# Mutating a minibinder against a Methylomonas PepSY-like protein

The target is a beta-lactamase-inhibitor-like PepSY-like domain-containing protein from Methylomonas, or possibly one domain of it.

Target sequence: MHQLVAPLIVAALTMWITNTSATETITVPDKVRTNVLKRHPQAEELKATGNEVHFKNPLLAISYKTVEGDTKMELFRNNGALFTNKMALEAPSEGLPPELKKALTEQFPGGQIKKAELIVNPNGIGEEYEIHVDVGGTLWHVAGTDNGEITEKIKD

Starting binder sequence: MKIKYTYKFTVNGKEKKEEELDEEQLKGLKFVLKINKKYKKNGKVDLDFPSEDGEDQYDYIITGKEVE

Structure prediction before any mutation:
């Protein structure tokens, strides 16, 4: 009884500990780099910004500068295929759904929306929002839905 | 208020005119136009999608500017 439990626990902890080197920077996969450069041969500052989940899809977030000087944020599947991009809302406070604006005002009284990005599900069903809210000089990163549900908030 | 829209569509980074789009690409354009109507307050819609078979990458850019 004790021998079976002890070896399994030790093996699981050992594998977990060896995987804790997750503090390393995220490398842009070759397939992702090739995809971006095929569409934007002069793209600069191509980097992986993190792992994200959108519409229950695990995705790699990528950022780069176009020749026009725009910053693009794209989301890639684990196999290197493009999923979609994050679309900036140029008038962020005006472009948000009314229920989400109401929820933001309630949770961040006196907050100013500095940035908002829209993520459209490629299957045509659903939208997600990423919002930067400044509350007295403190920046918050907020995720929300088109129904006004705030699903994540992270103080910067 | 009048808003003038300009369109840009690329396949793998190569710009194509609307009359050159195939059926899938036209369907994608119609979808992006629906999104544009939702966010049409003086803005830019820039949406990147893969083709259905995953072999091609589509970029749809619609720019709206208020005009007199």
């Amino acid at each position: 009884m004790h021998q079976l439990v002890a070896p399994l626990i030790v093996a699981a902890l050992t594998m977990w500990i060896t995987n804790t080197s997750a503090t390393e920077t995220i490398t842009v996969p070759d397939k992702v780099r090739t995809n971006v450069l095929k569409r934007h041969p002069q793209a600069e500052e191509l980097k992986a910004t993190g792992n994200e989940v959108h519409f229950k899809n695990p995705l790699l977030a990528i950022s780069y500068k176009t020749v026009e000087g725009d910053t693009k944020m794209e989301l890639f599947r684990n196999n290197g295929a493009l999923f979609t991009n994050k679309m900036a809302l140029e008038a962020p406070s005006e472009g948000l759904p009314p229920e989400l604006k109401k929820a933001l005002t309630e949770q961040f009284p006196g907050g100013q929306i500095k940035k908002a990005e829209l993520i459209v599900n490629p299957n045509g069903i659903g939208e997600e929002y990423e919002i930067h809210v400044d509350v007295g000089g403190t920046l918050w990163h907020v995720a929300g839905t088109d129904n006004g549900e705030i699903t994540e908030k992270i103080k910067d | 208020m009048k808003i003038k829209y300009t369109y840009k569509f690329t396949v793998n980074g190569k710009e194509k005119k609307e009359e050159e789009l195939d059926e899938e690409q036209l369907k994608g354009l119609k979808f992006v136009l629906k999104i544009n109507k939702k966010y049409k307050k003086n803005g830019k819609v820039d949406l990147d999608f893969p083709s259905e078979d995953g072999e091609d990458q589509y970029d749809y850019i619609i720019t709206g500017k208020e005009v007199e």

Every structure and binding effect described here is computed, and none is measured.

Variant 1. The parent, meaning the best design so far, is at first the starting binder. What does N42S do in its first helix? Result: Predicted binding is about the same, and the parent stays. Binder N42 only grazes target E90, and the shorter serine finds no lasting partner. Binder I35 also loses touch with target V120. The asparagine appears to contribute little at this edge of the interface.

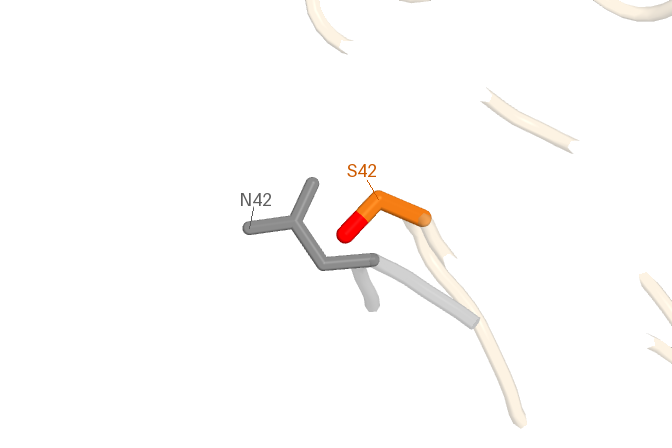
Close-up of N42S, with the old side chain in gray and the new in orange; target residues are blue in close-ups, though none is near enough to appear here. In every panel, a dashed line is a polar contact in that particular model; the text goes by what most predictions agree on, which may be fewer bonds.

Variant 2. How does F49W, a larger aromatic ring in the binder's second strand, fare? Result: The variant is expected to be a weaker binder and is set aside. F49 rests against target T84 and P122. Tryptophan keeps P122, reaches target V120 and hydrogen bonds to T84. These added contacts do not explain the decline, though the double ring may fit this patch less comfortably.

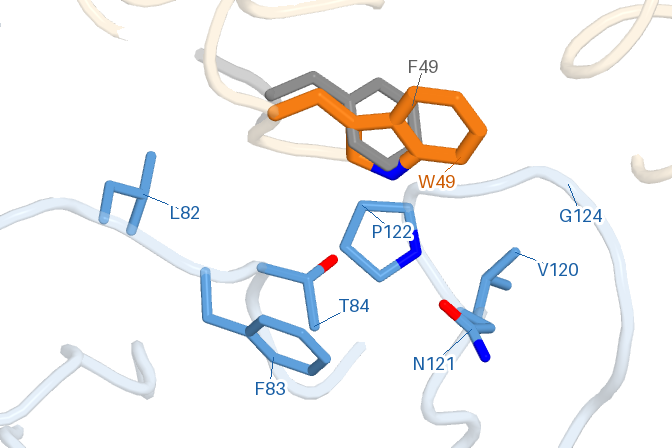
F49W among target residues L82, F83, T84, V120, N121, P122 and G124.

Variant 3. What follows from N12L + Y39W, in a binder loop and the first helix? Result: The pair is predicted to be severely damaging and is dropped. In the parent, N12 lies against target K38, while Y39 nestles against target L89, L118 and Y129 and hydrogen bonds to Y129. The variant cannot be placed reliably on the target, so its contacts are unknown. Tryptophan may crowd that patch, or leucine may suit the loop poorly, but the effects cannot be separated.

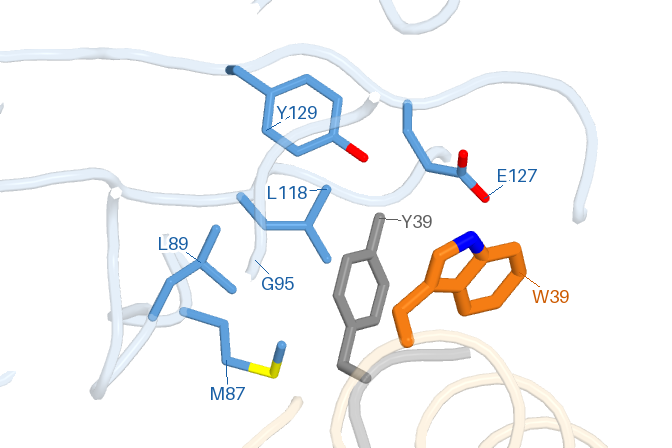
Y39W, with the variant laid onto the parent's pose, near target M87, L89, G95, L118, E127 and Y129.

Variant 4. What happens when K44G + D48G puts glycines into the second strand? Result: Predicted binding is much weaker, so neither mutation is kept. The salt bridges from binder K44 to target D70 and from binder D48 to target K72 disappear, as does the snug fit of D48 against target N85. G48 still makes backbone hydrogen bonds to target T84 and N85. Beyond removing side chains, flexible glycines may loosen a strand that lies along the target, although neither can be blamed alone.

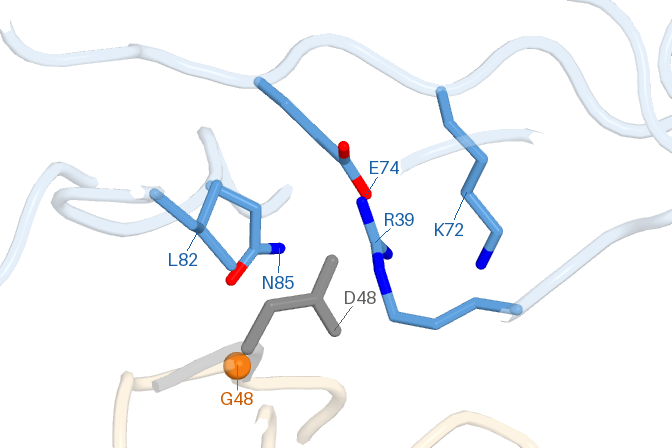
D48G beside target R39, K72, E74, L82 and N85.

Variant 5. What does Q57V do in the binder's third strand? Result: It is predicted to boost binding greatly, and this variant becomes the parent. Glutamine touches target N35, R39 and L82, whereas valine keeps R39 and L82. Elsewhere, binder I35 loses contact with target V120, so extra contacts are not the explanation. A plausible inference is that compact, beta-branched valine steadies the strand and offers a better nonpolar match to L82 and the hydrocarbon stem of R39.

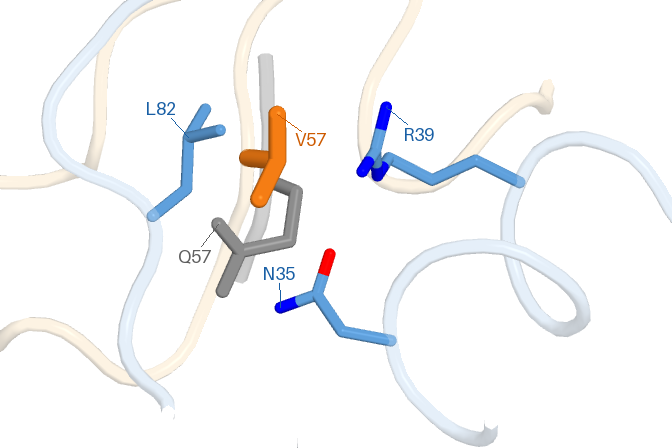
Q57V with target N35, R39 and L82.

Variant 6. With V57 in place, what comes of E55Y in a nearby binder loop? Result: The mutation is computed to be highly unfavorable and is discarded. E55 only brushes target K38, and the tyrosine variant has no dependable bound structure. So faint a contact does not account for so large an effect. The acidic side chain may help through longer-range attraction to the lysine, or the loop may accommodate a bulky ring poorly.

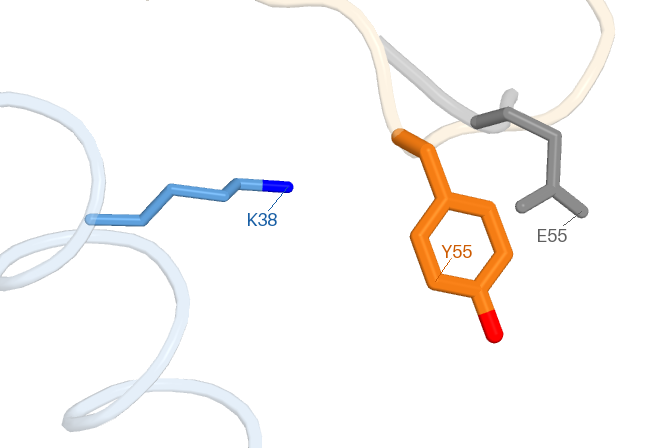
E55Y near target K38, with the variant laid onto the parent's pose.

Variant 7. How does the second strand respond to F49Y, which adds just a hydroxyl group? Result: This is predicted to diminish binding, and F49 stays. In the current parent, the phenylalanine meets target T84, V120 and P122, but tyrosine retains only T84 and P122. Taken with F49W, this suggests that the largely nonpolar patch prefers a plain phenyl ring to a larger one carrying a polar group.

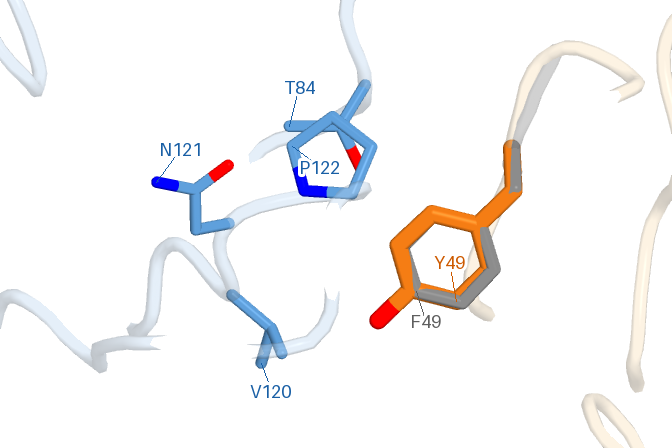
F49Y alongside target T84, V120, N121 and P122.

Variant 8. What is the effect of K38I + V57A, in the binder's first helix and third strand? Result: The variant is expected to be a far weaker binder and is not kept. Isoleucine gives up the salt bridge from binder K38 to target E127, and alanine touches target R39 but no longer L82. The binder also shifts. Its D46 moves a backbone hydrogen bond from target N85 to K72, its L47 trades target M87 for N85, and its D48 loses the backbone bond to target T84. The lost charge pair, the reduced nonpolar contact or both could be responsible.

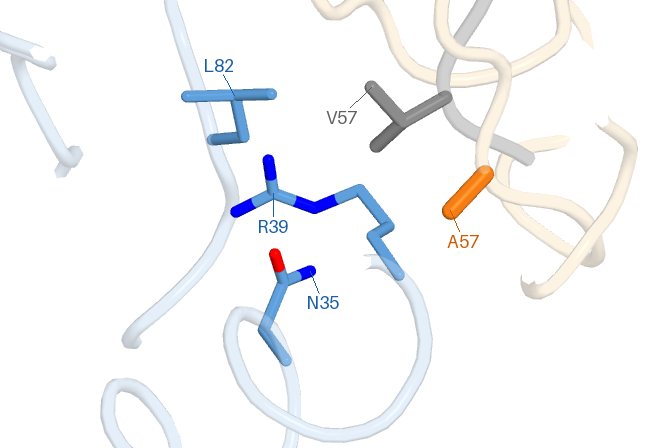
V57A with target N35, R39 and L82.

Variant 9. What about Y39Q + D48S, in the first helix and second strand? Result: The pair is predicted to be tolerated, with no clear gain, so the parent stands. Y39 contacts target L89, G95 and L118 and hydrogen bonds to Y129. Glutamine instead lies against target M87 and G95 and bonds to the G95 backbone. Serine loses the salt bridge to target K72 but preserves the backbone bonds to T84 and N85. Binder I35 and P50 gain contacts with target V120 and L82, respectively, which may help offset the losses.

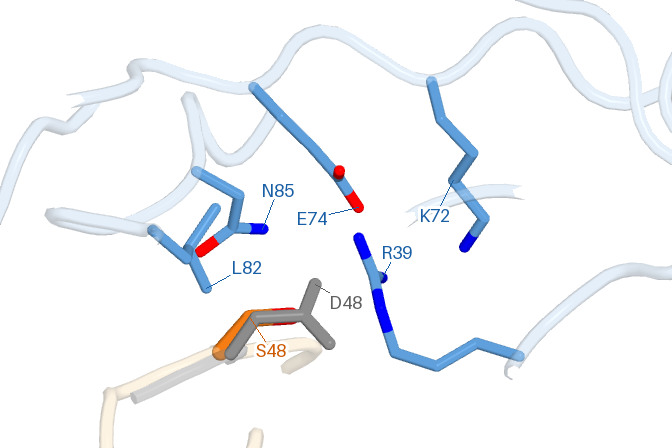
D48S, from the double mutant, near target R39, K72, E74, L82 and N85.

Variant 10. What does D48S do by itself? Result: Predicted binding is essentially unchanged, and D48 is retained. Aspartate pairs with target K72 but also sits near the negatively charged target E74, so serine removes an attraction and a repulsion that may roughly cancel. The backbone bonds to target T84 and N85 remain, and binder P50 again reaches target L82. Comparison with variant 9 implies that Y39Q is close to neutral too, at least alongside S48.

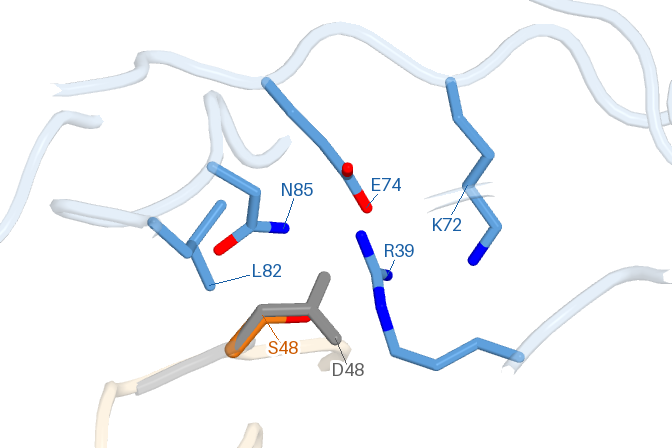
D48S alone, near target R39, K72, E74, L82 and N85.

Variant 11. How does V57W, a much larger side chain in the third strand, compare with the parent? Result: It is predicted to diminish binding sharply, and valine stays. Tryptophan keeps target R39 and L82 and extends to N35 and K38 on the target helix, while binder N12 loses its contact with that same K38. Touching more of the target need not mean fitting it better. The ring probably takes up more room than this site comfortably offers.

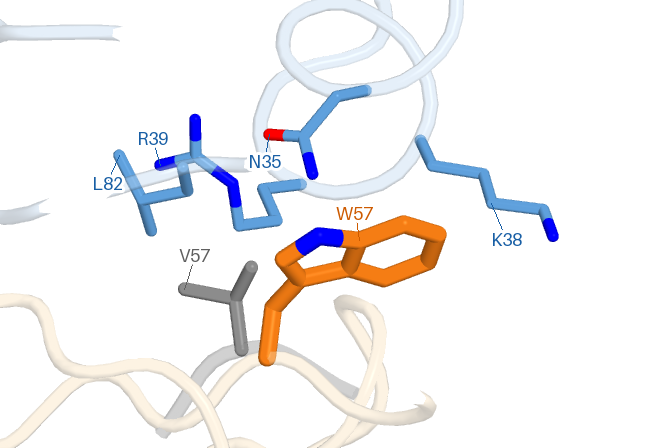
V57W among target N35, K38, R39 and L82.

Variant 12. What does L47H bring to the second strand? Result: The mutation is computed to be strongly unfavorable and is rejected. Leucine sits against the nonpolar side chains of target M87 and V120. With histidine, the binder's placement is too uncertain for contacts to be read. A likely reason is that a flat, polar ring is a poor substitute for an aliphatic side chain on this greasy surface.

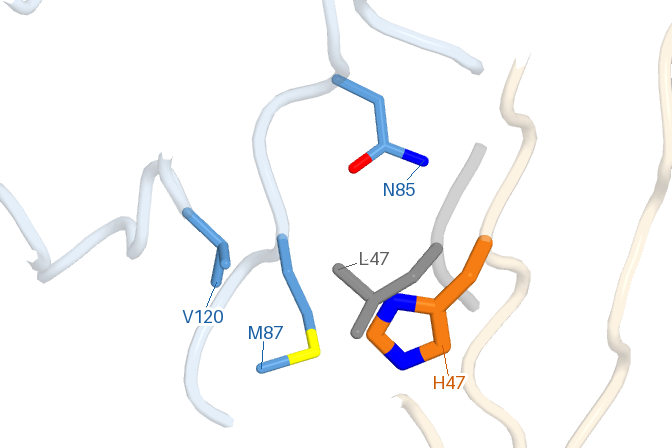
L47H with target N85, M87 and V120.

Variant 13. What happens with K41F in the first helix? Result: Predicted binding is weaker, so K41 remains. The lysine has no persistent target partner in this parent, whereas phenylalanine reaches target M87. Meanwhile, binder K38 loses its salt bridge to target E127, and the second strand's backbone bonds from D46 to target N85 and from D48 to target T84 break. Binder D46 now bonds through the backbone to target K72, and binder L47 meets N85. The new ring seems to gain its contact by disturbing the established arrangement.

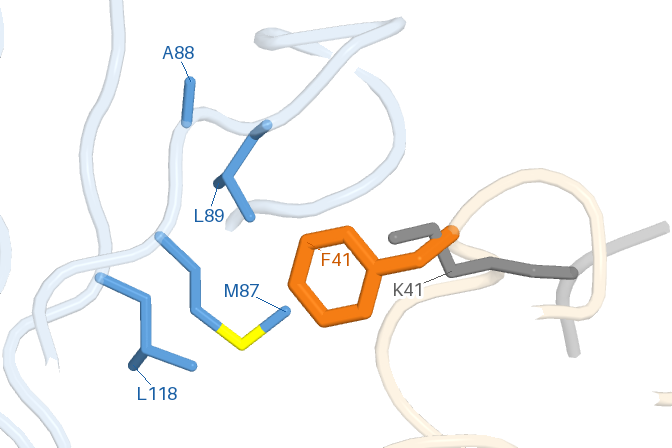
K41F, with the old binder laid onto the new pose, near target M87, A88, L89 and L118.

Variant 14. How does K38H + D48T, in the first helix and second strand, turn out? Result: The combination is predicted to be damaging and is left behind. Histidine still touches target E127, but a hydrogen bond replaces the salt bridge. Threonine loses the charge pair with target K72 while keeping the backbone bonds to T84 and N85, and binder P50 gains target L82. Since D48S makes similar contacts at no predicted cost, the mostly uncharged histidine is the likelier cause, though no variant isolates it.

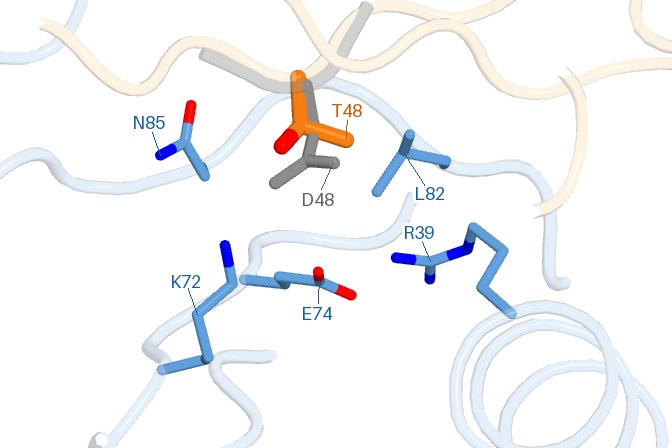
D48T beside target R39, K72, E74, L82 and N85.

Variant 15. What comes of F31T + G54E, in the first helix and a loop? Result: The pair is predicted to be advantageous and joins Q57V in the new parent. G54 has no stable target contact, but glutamate forms a salt bridge with target R77, hydrogen bonds to N79 and leans on A81. Threonine keeps the contact F31 has with target G124 and gives up V120. Binder I35 now meets target V120 and E127, binder P50 meets target F83, and binder F49 leaves target T84. The new polar anchor is an appealing explanation, but credit belongs to the pair.

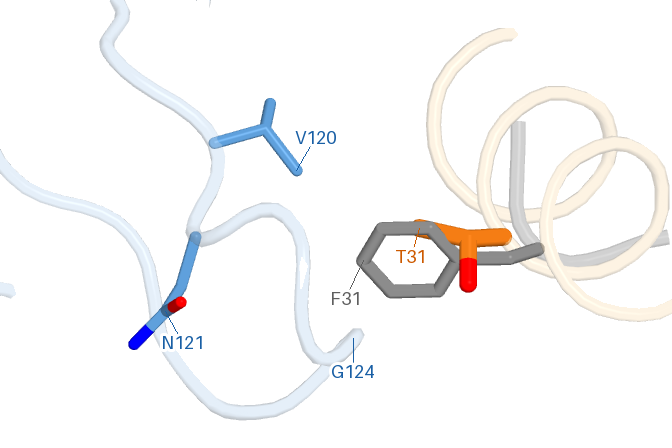
F31T with target V120, N121 and G124.

Variant 16. On this new parent, what does L47V do in the second strand? Result: It is predicted to be tolerated without improving binding, so leucine stays. L47 rests against target M87 and V120, while the shorter valine only skims those residues, T84 and N85. Binder E54 also settles against target R77. Set beside L47H, this suggests that aliphatic character matters more here than exact reach, and valine's preference for strands may help compensate.

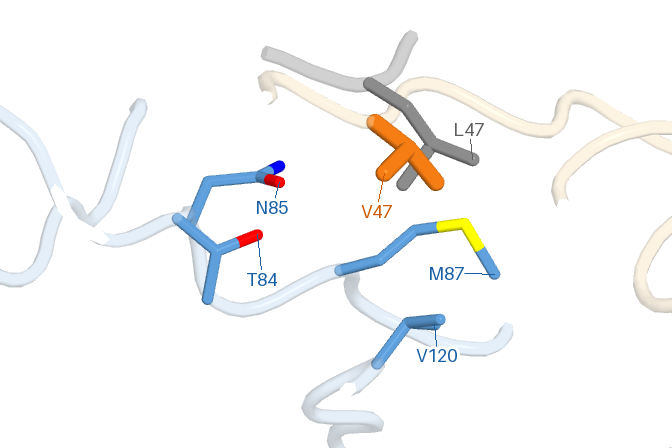
L47V alongside target T84, N85, M87 and V120.

Variant 17. What happens when Y39F removes a hydroxyl group from the first helix? Result: Predicted binding holds about level, and the parent is kept. Phenylalanine cannot make tyrosine's hydrogen bond to target Y129, but it preserves the contacts with target L89, G95 and L118 and adds M87. As with Y39Q, the bond to Y129 appears dispensable when the side chain finds other contacts nearby.

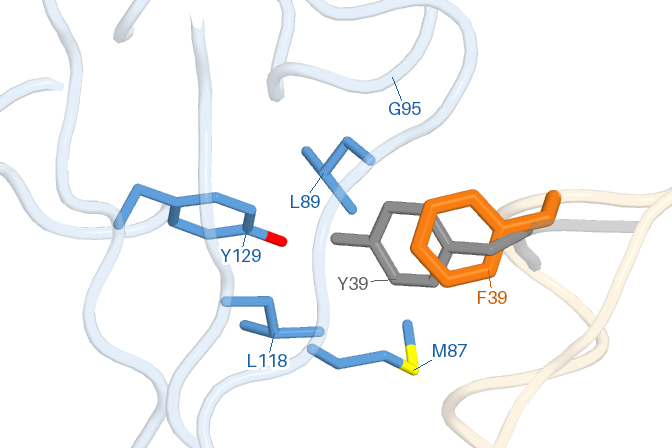
Y39F among target M87, L89, G95, L118 and Y129.

The best design overall is variant 15, which carries F31T + G54E + Q57V. It is expected to be a much stronger binder than the starting design, and its interface is modelled with confidence.

Final binder sequence: MKIKYTYKFTVNGKEKKEEELDEEQLKGLKTVLKINKKYKKNGKVDLDFPSEDEEDVYDYIITGKEVE

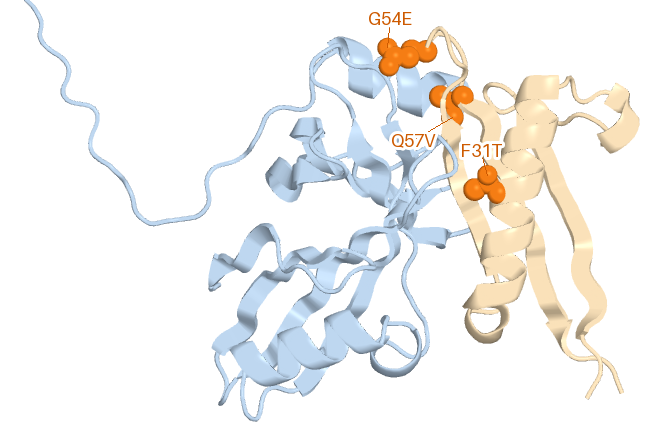
The whole final complex, with the target in pale blue, the binder in pale orange and the side chains changed by F31T, G54E and Q57V as orange spheres.

What, then, does this target want from a binder? The predictions favor a strand that makes backbone hydrogen bonds to target T84 and N85 through binder positions 46 and 48, with nonpolar side chains covering target M87, V120 and P122. Binder position 47 suits leucine or valine, and position 49 prefers phenylalanine. Position 48 accepts aspartate or serine, so its backbone seems to matter more than its charge.

Around that strand, the clearest predicted gain comes from valine at binder position 57, against target R39 and L82. The predictions also favor glutamate at 54, facing target R77 and N79, together with threonine at 31. They support keeping glutamate at 55 and, less directly, lysine at 38 opposite target E127. Binder position 39 is more permissive, taking tyrosine, phenylalanine or, alongside S48, glutamine.

The predictions argue against bulky aromatics at binder positions 41, 55 and 57, histidine at 47, and tryptophan or tyrosine at 49. They also disfavor paired glycines in the second strand and the combinations that replace binder K38 or introduce W39. Overall, they favor side chains sized to their patch that leave the strand's hydrogen bonds intact.